# A nanobody against a bacterial HPr family phosphocarrier protein

The site considered here is a largely helical surface on a bacterial HPr family phosphocarrier protein, where charged and polar side chains surround a few nonpolar ones. A binder must cover the nonpolar groups while compensating the polar ones for the water they lose. All structures and binding outcomes described here are computational predictions, not experimental measurements.

Target sequence: MVSKTFTIQNKYGIHARPARLIVETAVQFKSEIHLAKNNEEIDAKSIMGILMLEASKGSELLIKCDGEDEKEALQHMTEVFEKISELTEWEEV

Starting nanobody: QVQLQESGGGLVQPGGSLRLSCAASGTPISSAYLGWYRQAPGKERELVASILSSGSTNYAESVEGRFTISRDNVKNTLYLQMNSLKPEDTAMYYCRDFWSDSWGQGTQVTVSS

Modelled complex:
Amino acid sequence: MVSKTFTIQNKYGIHARPARLIVETAVQFKSEIHLAKNNEEIDAKSIMGILMLEASKGSELLIKCDGEDEKEALQHMTEVFEKISELTEWEEV
Amino acid sequence: QVQLQESGGGLVQPGGSLRLSCAASGTPISSAYLGWYRQAPGKERELVASILSSGSTNYAESVEGRFTISRDNVKNTLYLQMNSLKPEDTAMYYCRDFWSDSWGQGTQVTVSS
């Protein structure tokens, strides 16, 4: 298992569009992929699970990947989260 | 506005090869998160391959080792090299930009003797 923390930087956090990108990246990998916030852990392959985290700007997430492709999964998930944090206010609406 | 145009599909015998192209405009392909999808008759659209802005790639298990996704930043074009083609690879192939959720119109690949 590999993991990394990430702090949400974009104004509107993990709303429907970023959540879709997260799921669509996560489902590409055989590894189990989980996101944790404040002791709540959800399956990153579940759109409803991601939305239920209600991750806002400043939220600290733990990205956990466990499986045969766990390193590649963590790399891809990290890049997606970095892109999400770069979203400007007008790109989010 | 991101626009995507696929080409290079056609009829090929089993074991043959094709290279699909996806010309992109409205986004630098070097910074895009892109993928190839396919849809066979009566089936759902499925991811075949993806490439992140870093250049990291991922492949569906059914095509791994046979297909290669790549890009040409000068031509702003995404490619899918398809080798050792099988009848089950017959499908409409689409390119997609994940960030903008933009799709091309598709190009047909038919693998038949």

Numbering runs sequentially along each chain and follows no antibody scheme. At the outset, the nanobody's Y33, in CDR1, hydrogen-bonds to target T25 and Q28. CDR2 reaches target Q28, F29, Q75, H76 and E79, while CDR3 meets R17, R20, L21, E24, V80 and K83. Each design is compared with the parent, the best design up to that point. Replacements are always in the nanobody.

1. L52->S and R96->D are made together. In CDR2, L52 packs against target H76 and E79; in CDR3, R96 forms a salt bridge with target E24 but lies near the like-charged R20. The design is far less likely to bind, by the model, and has no reliable bound arrangement. Lost nonpolar surface or an acid placed near E24 could be responsible.

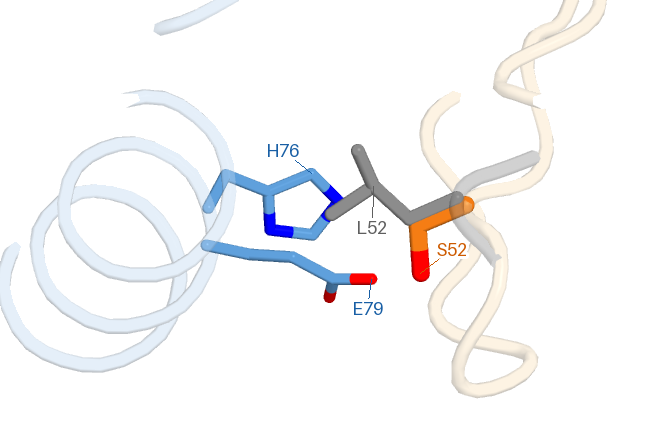
L52->S overlaid on the parent's pose near target H76 and E79, with the old side chain gray, the new one orange and target residues blue. In every panel, a dashed line is a polar contact in that particular model; the text follows the consensus of the predictions, so the two can differ.

2. N58->K replaces a CDR2 amide that hydrogen-bonds to the backbone of target Q28 and rests on F29. This design is predicted to bind better and becomes the parent. K58 packs on Q28 and F29 and forms salt bridges with target D69 and E72, while the nanobody's F98 gains contact with E24. Lysine probably suits the spot because it offers both a hydrocarbon stem and a charged tip.

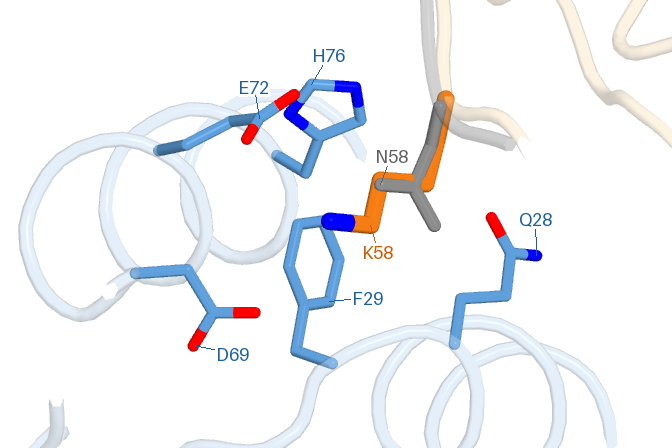
N58->K with target Q28, F29, D69 and E72.

3. S50->D puts an acid in place of a CDR2 hydroxyl that hydrogen-bonds to target Q28. Predicted binding is worse. D50 bonds to target H76 instead, and amid other rearrangements the nanobody's Y33 loses its contacts with L21 and T25. The new bond apparently does not repay the disturbance.

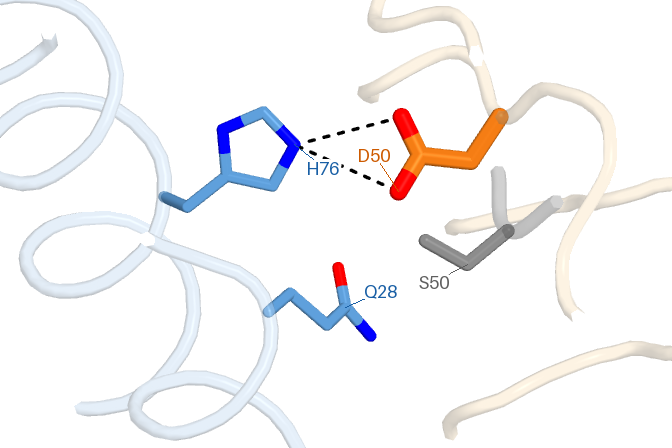
S50->D with target Q28 and H76.

4. L52->G removes the side chain lying on target H76 and E79, and K58->L replaces the lysine that meets Q28, F29, D69 and E72. By the model, binding becomes far less likely. No dependable pose emerges. Both packing and charge pairing are removed, so their costs cannot be separated.

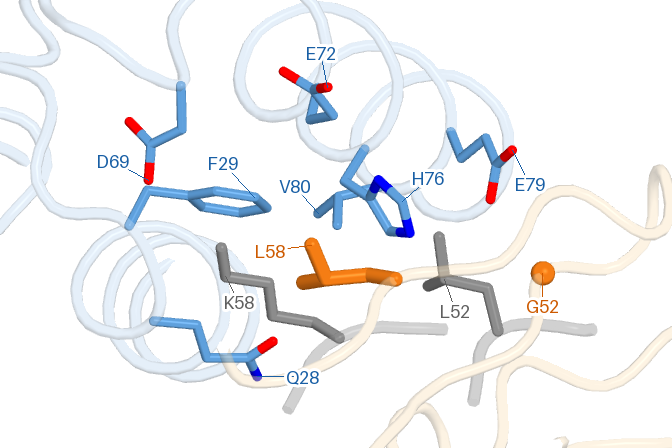
L52->G and K58->L with target Q28, F29, D69, E72, H76 and E79.

5. S50->N exchanges the hydroxyl bonded to target Q28 for a neutral amide. The design is predicted to bind worse. N50 keeps the bond, but the nanobody's K58 loses its packing on Q28, and F98 its packing on E24. Since aspartate and asparagine both do worse, this position probably has little room beyond serine.

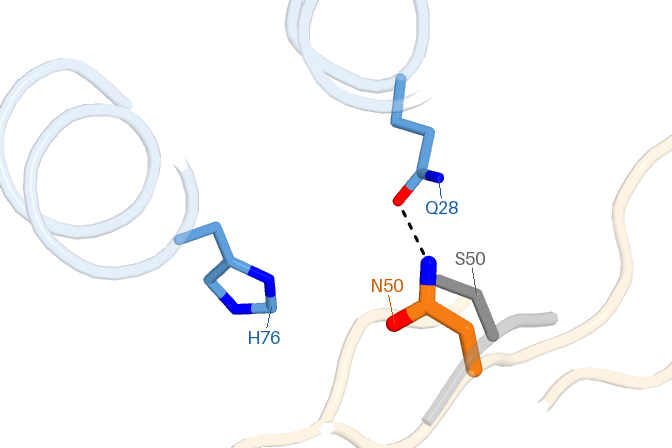
S50->N with target Q28 and H76.

6. S50->Y and S56->K enlarge two CDR2 serines, the first hydrogen-bonded to target Q28 and the second to Q75 and E79. The pair is much less likely to bind, by the model, which cannot place the nanobody with confidence. Crowding is a plausible cause at either position.

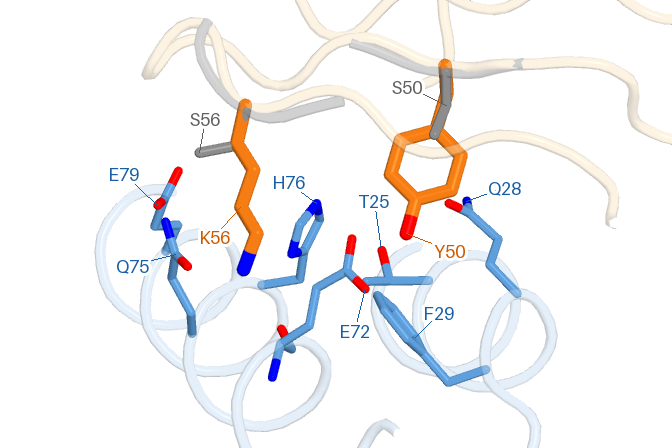
S50->Y and S56->K overlaid on the parent's pose near target Q28, Q75, H76 and E79.

7. S50->A deletes the hydroxyl bonded to target Q28, while R96->Y removes the salt bridge to E24. Predicted binding is far worse, and no convincing complex forms. Two polar interactions disappear at once, and this design alone cannot show which matters more.

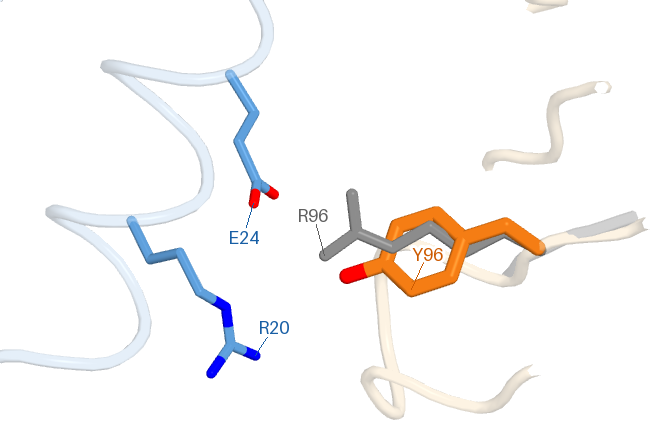
R96->Y overlaid on the parent's pose near target R20 and E24.

8. W99->F shrinks a CDR3 ring that packs on target L21, K83 and L87. The design is about as likely to bind as the parent, by the model, and is not carried forward. F99 keeps L21 and K83, gives up L87 and makes a backbone hydrogen bond to target R17. A single ring seems sufficient here.

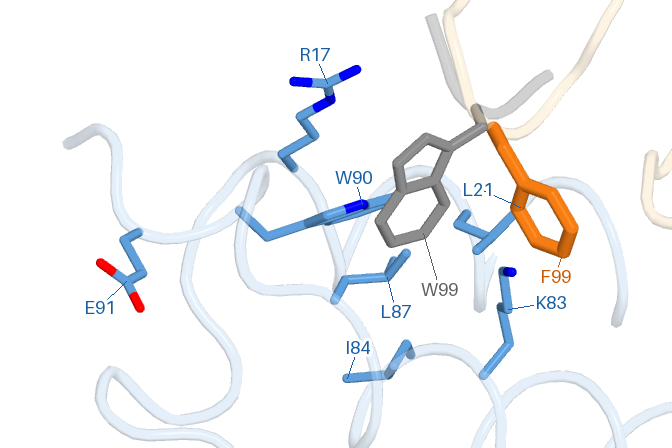
W99->F with target R17, L21, K83 and L87.

9. W99->Y puts a phenol in place of the same indole, which lies on target L21, K83 and L87. Binding is predicted to be better, making this the new parent. Y99 has the same contacts as F99. Elsewhere, the nanobody's S53 and S54 gain hydrogen bonds to target E79, while F98 leaves E24. The hydroxyl may favor a seating that helps CDR2, though the ring's own contacts do not explain the gain.

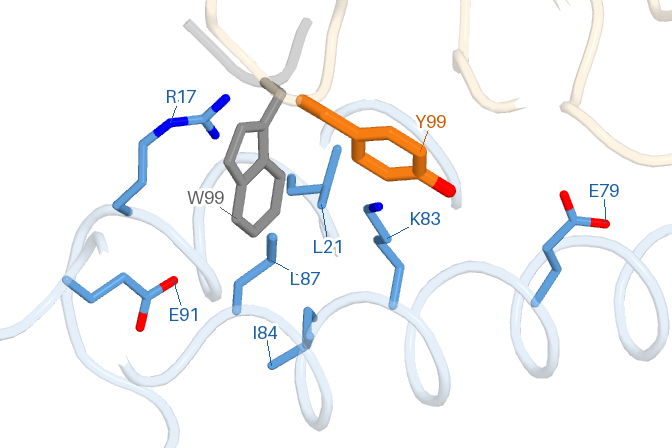
W99->Y with target R17, L21, E79 and K83.

10. S54->R replaces a CDR2 serine that hydrogen-bonds to target E79 through both backbone and side chain. The model rates this design less likely to bind. R54 merely packs on E79 and reaches target E82 for a salt bridge. A flexible, probably exposed ion pair seems a poor trade for two short-range hydrogen bonds.

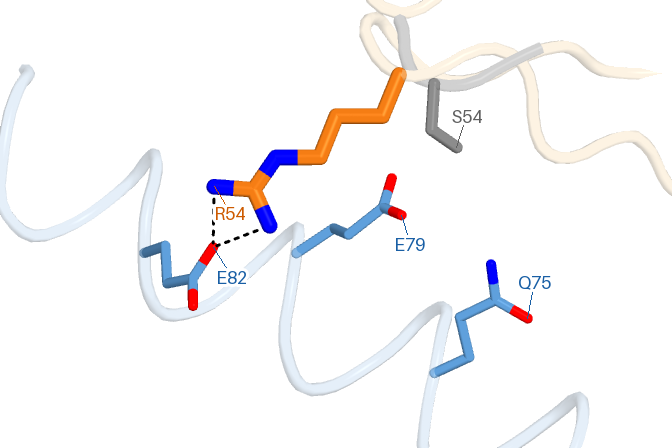
S54->R with target E79 and E82.

11. L52->Y enlarges the residue on target H76 and E79, and F98->G removes a CDR3 ring that packs on L21. The result is predicted to bind far worse and lacks a trustworthy pose. Crowding in CDR2, or a gap and added flexibility in CDR3, could each account for it.

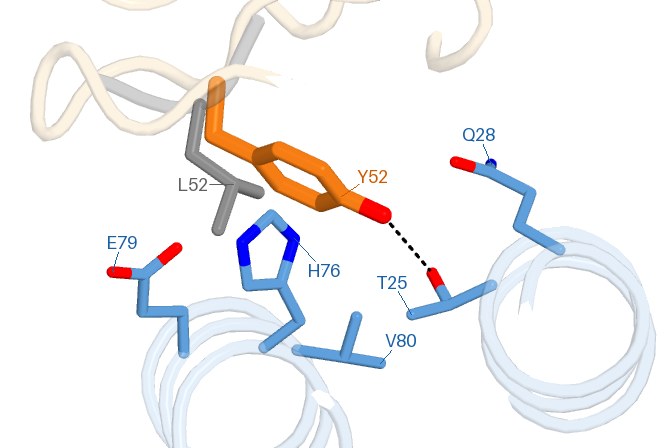
L52->Y with target H76, E79 and V80.

12. T57->E alters a CDR2 residue that only grazes target E72 and H76, and Y99->F changes the ring that packs on L21 and K83 and bonds through its backbone to R17. This design is less likely to bind, by the model. Both positions keep their contacts, but the bonds to E79 gained in design 9 vanish. That fits an indirect role for the tyrosine hydroxyl, although an acid near E72 may also contribute.

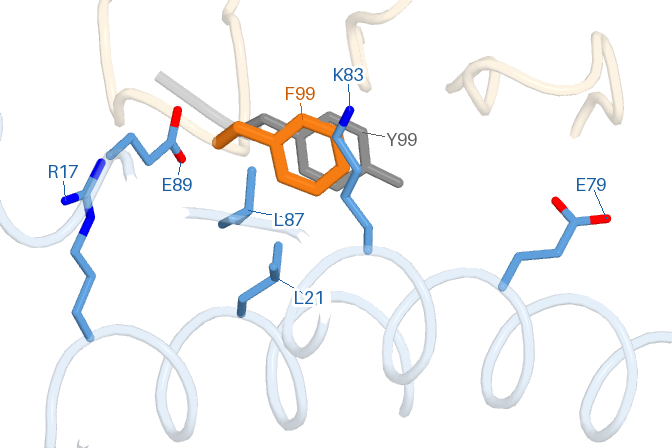
Y99->F with target R17, L21, E79 and K83.

13. L52->N substitutes a polar side chain of similar size for the leucine on target H76 and E79. Predicted binding is much worse, and the model settles on no firm pose. Because this replacement is made alone, it suggests that position 52 needs nonpolar surface.

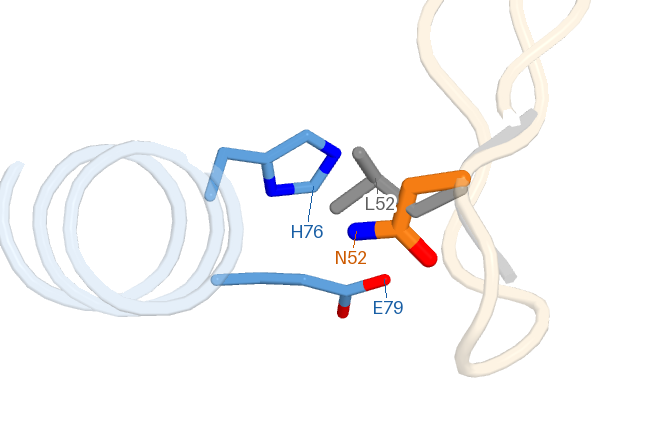
L52->N overlaid on the parent's pose near target H76 and E79.

14. S56->T adds a methyl group to the serine that hydrogen-bonds to target Q75. The design is predicted to bind worse. T56 keeps the bond and adds packing on H76, so the contacts do not explain the loss. A branched residue may fit this turn of CDR2 poorly.

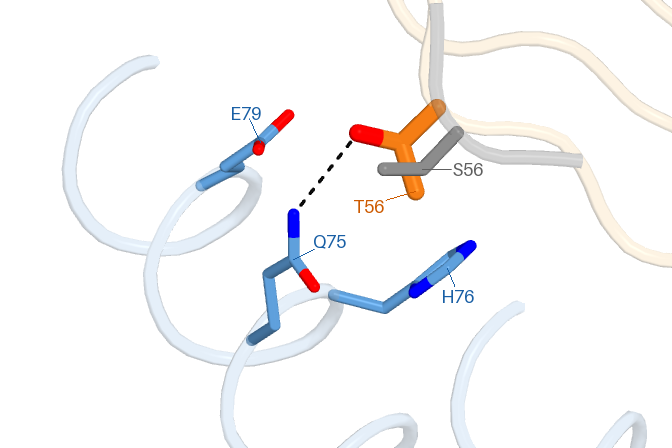
S56->T with target Q75 and H76.

15. L52->I reshapes the side chain on target H76 and E79, and S56->G removes the hydroxyl bonded to Q75. The design is more likely to bind, by the model, and both replacements pass into the parent. I52 extends its packing to Q75, while G56 only brushes Q75 and H76. The nanobody's Y33 gains packing on T25, and K58 loses its bridge to E72. Glycine may let the loop settle around isoleucine, but neither replacement can be credited separately.

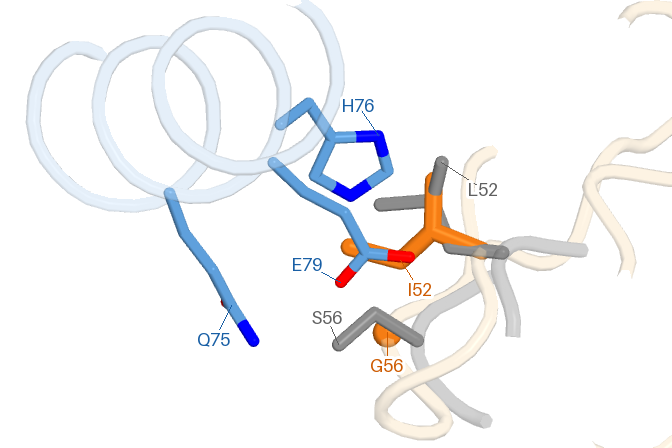
L52->I and S56->G with target Q75, H76 and E79.

16. Y33->V replaces the CDR1 residue that packs on target L21, T25 and V80 and hydrogen-bonds to T25 and Q28. Binding becomes far less likely, by the model, with no credible complex. Valine probably cannot span this patch, and it has no hydroxyl to offer.

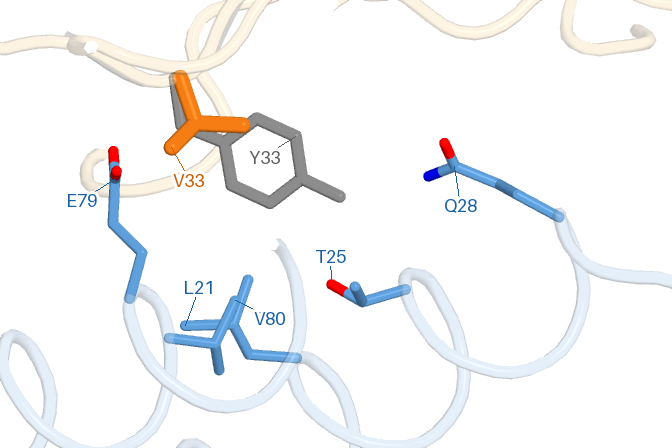
Y33->V overlaid on the parent's pose near target L21, T25, Q28 and V80.

17. I52->H puts an imidazole where isoleucine packs on target Q75, H76 and E79. The design is predicted to bind far worse. H52 still touches H76 and E79 and even hydrogen-bonds to E79. However, the nanobody's S53 and S54 lose their backbone bonds to that glutamate, and Y33 leaves V80. A flat, polar ring probably unsettles neighbors that an aliphatic side chain supports.

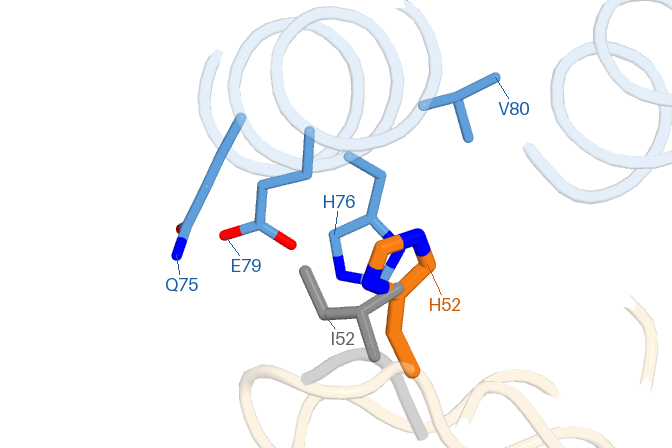
I52->H with target Q75, H76, E79 and V80.

18. K58->V replaces the lysine that packs on target Q28 and F29 and pairs with D69, while R96->Y replaces the arginine paired with E24. This design is predicted to bind better and becomes the parent. V58 retains the packing, and Y96 makes no lasting target contact. The nanobody's F98 regains E24, while I52 loses Q75. Both salt bridges are thus dispensable in this setting, perhaps because they scarcely repay the cost of shedding water. The gain belongs to the pair, but tolerance of Y96 casts suspicion on S50->A in design 7.

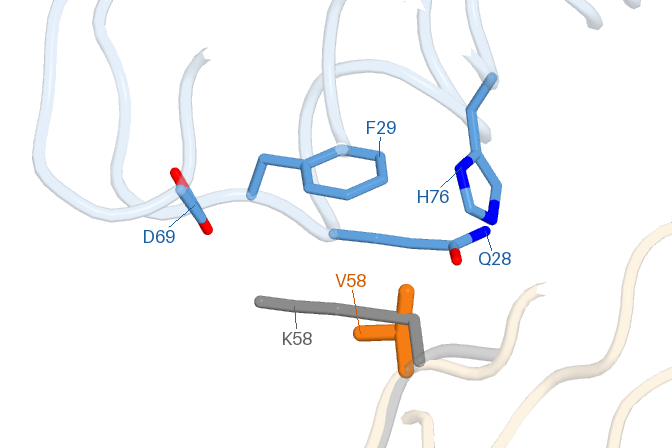
K58->V with target Q28, F29 and D69.

Design 18 is the best overall. It carries L52->I, S56->G, N58->V, R96->Y and W99->Y, has a confidently modelled interface, and is predicted to bind far better than the starting nanobody.

Final nanobody: QVQLQESGGGLVQPGGSLRLSCAASGTPISSAYLGWYRQAPGKERELVASIISSGGTVYAESVEGRFTISRDNVKNTLYLQMNSLKPEDTAMYYCYDFYSDSWGQGTQVTVSS

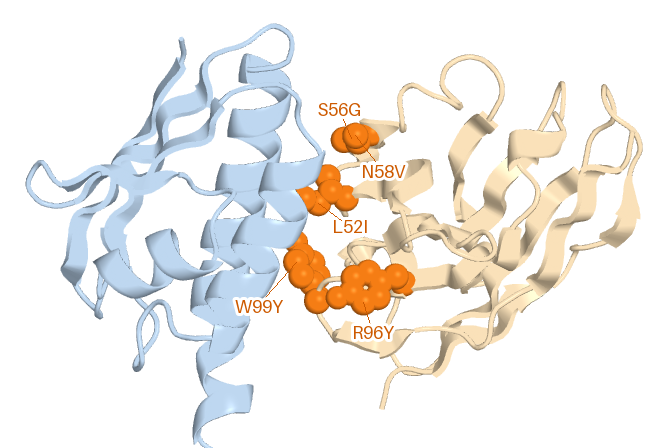
The final complex, with the target pale blue, the nanobody pale orange and side chains that differ from the start as orange spheres.

The predictions favor a binder that combines nonpolar packing with compact hydrogen-bonding groups. Tyrosine at nanobody position 33 covers target L21, T25 and V80 and bonds to T25 and Q28. Position 52 needs an aliphatic side chain against H76 and E79. Serine suits position 50, facing Q28, and positions 53 and 54, holding E79. Glycine at 56 works alongside I52, and valine at 58, introduced with Y96, covers Q28 and F29. In CDR3, F98 and Y99 share target L21, with Y99 also reaching R17 and K83. Framework L47 on Q28 and the salt bridge from D101 to R20 persist but are untested.

The predictions disfavor polar residues at 52, loss of the tyrosine at 33, and larger side chains at 50, 54 or 56. Despite the target's many charges, an added salt bridge or hydrogen bond is not expected to help if it displaces these central contacts.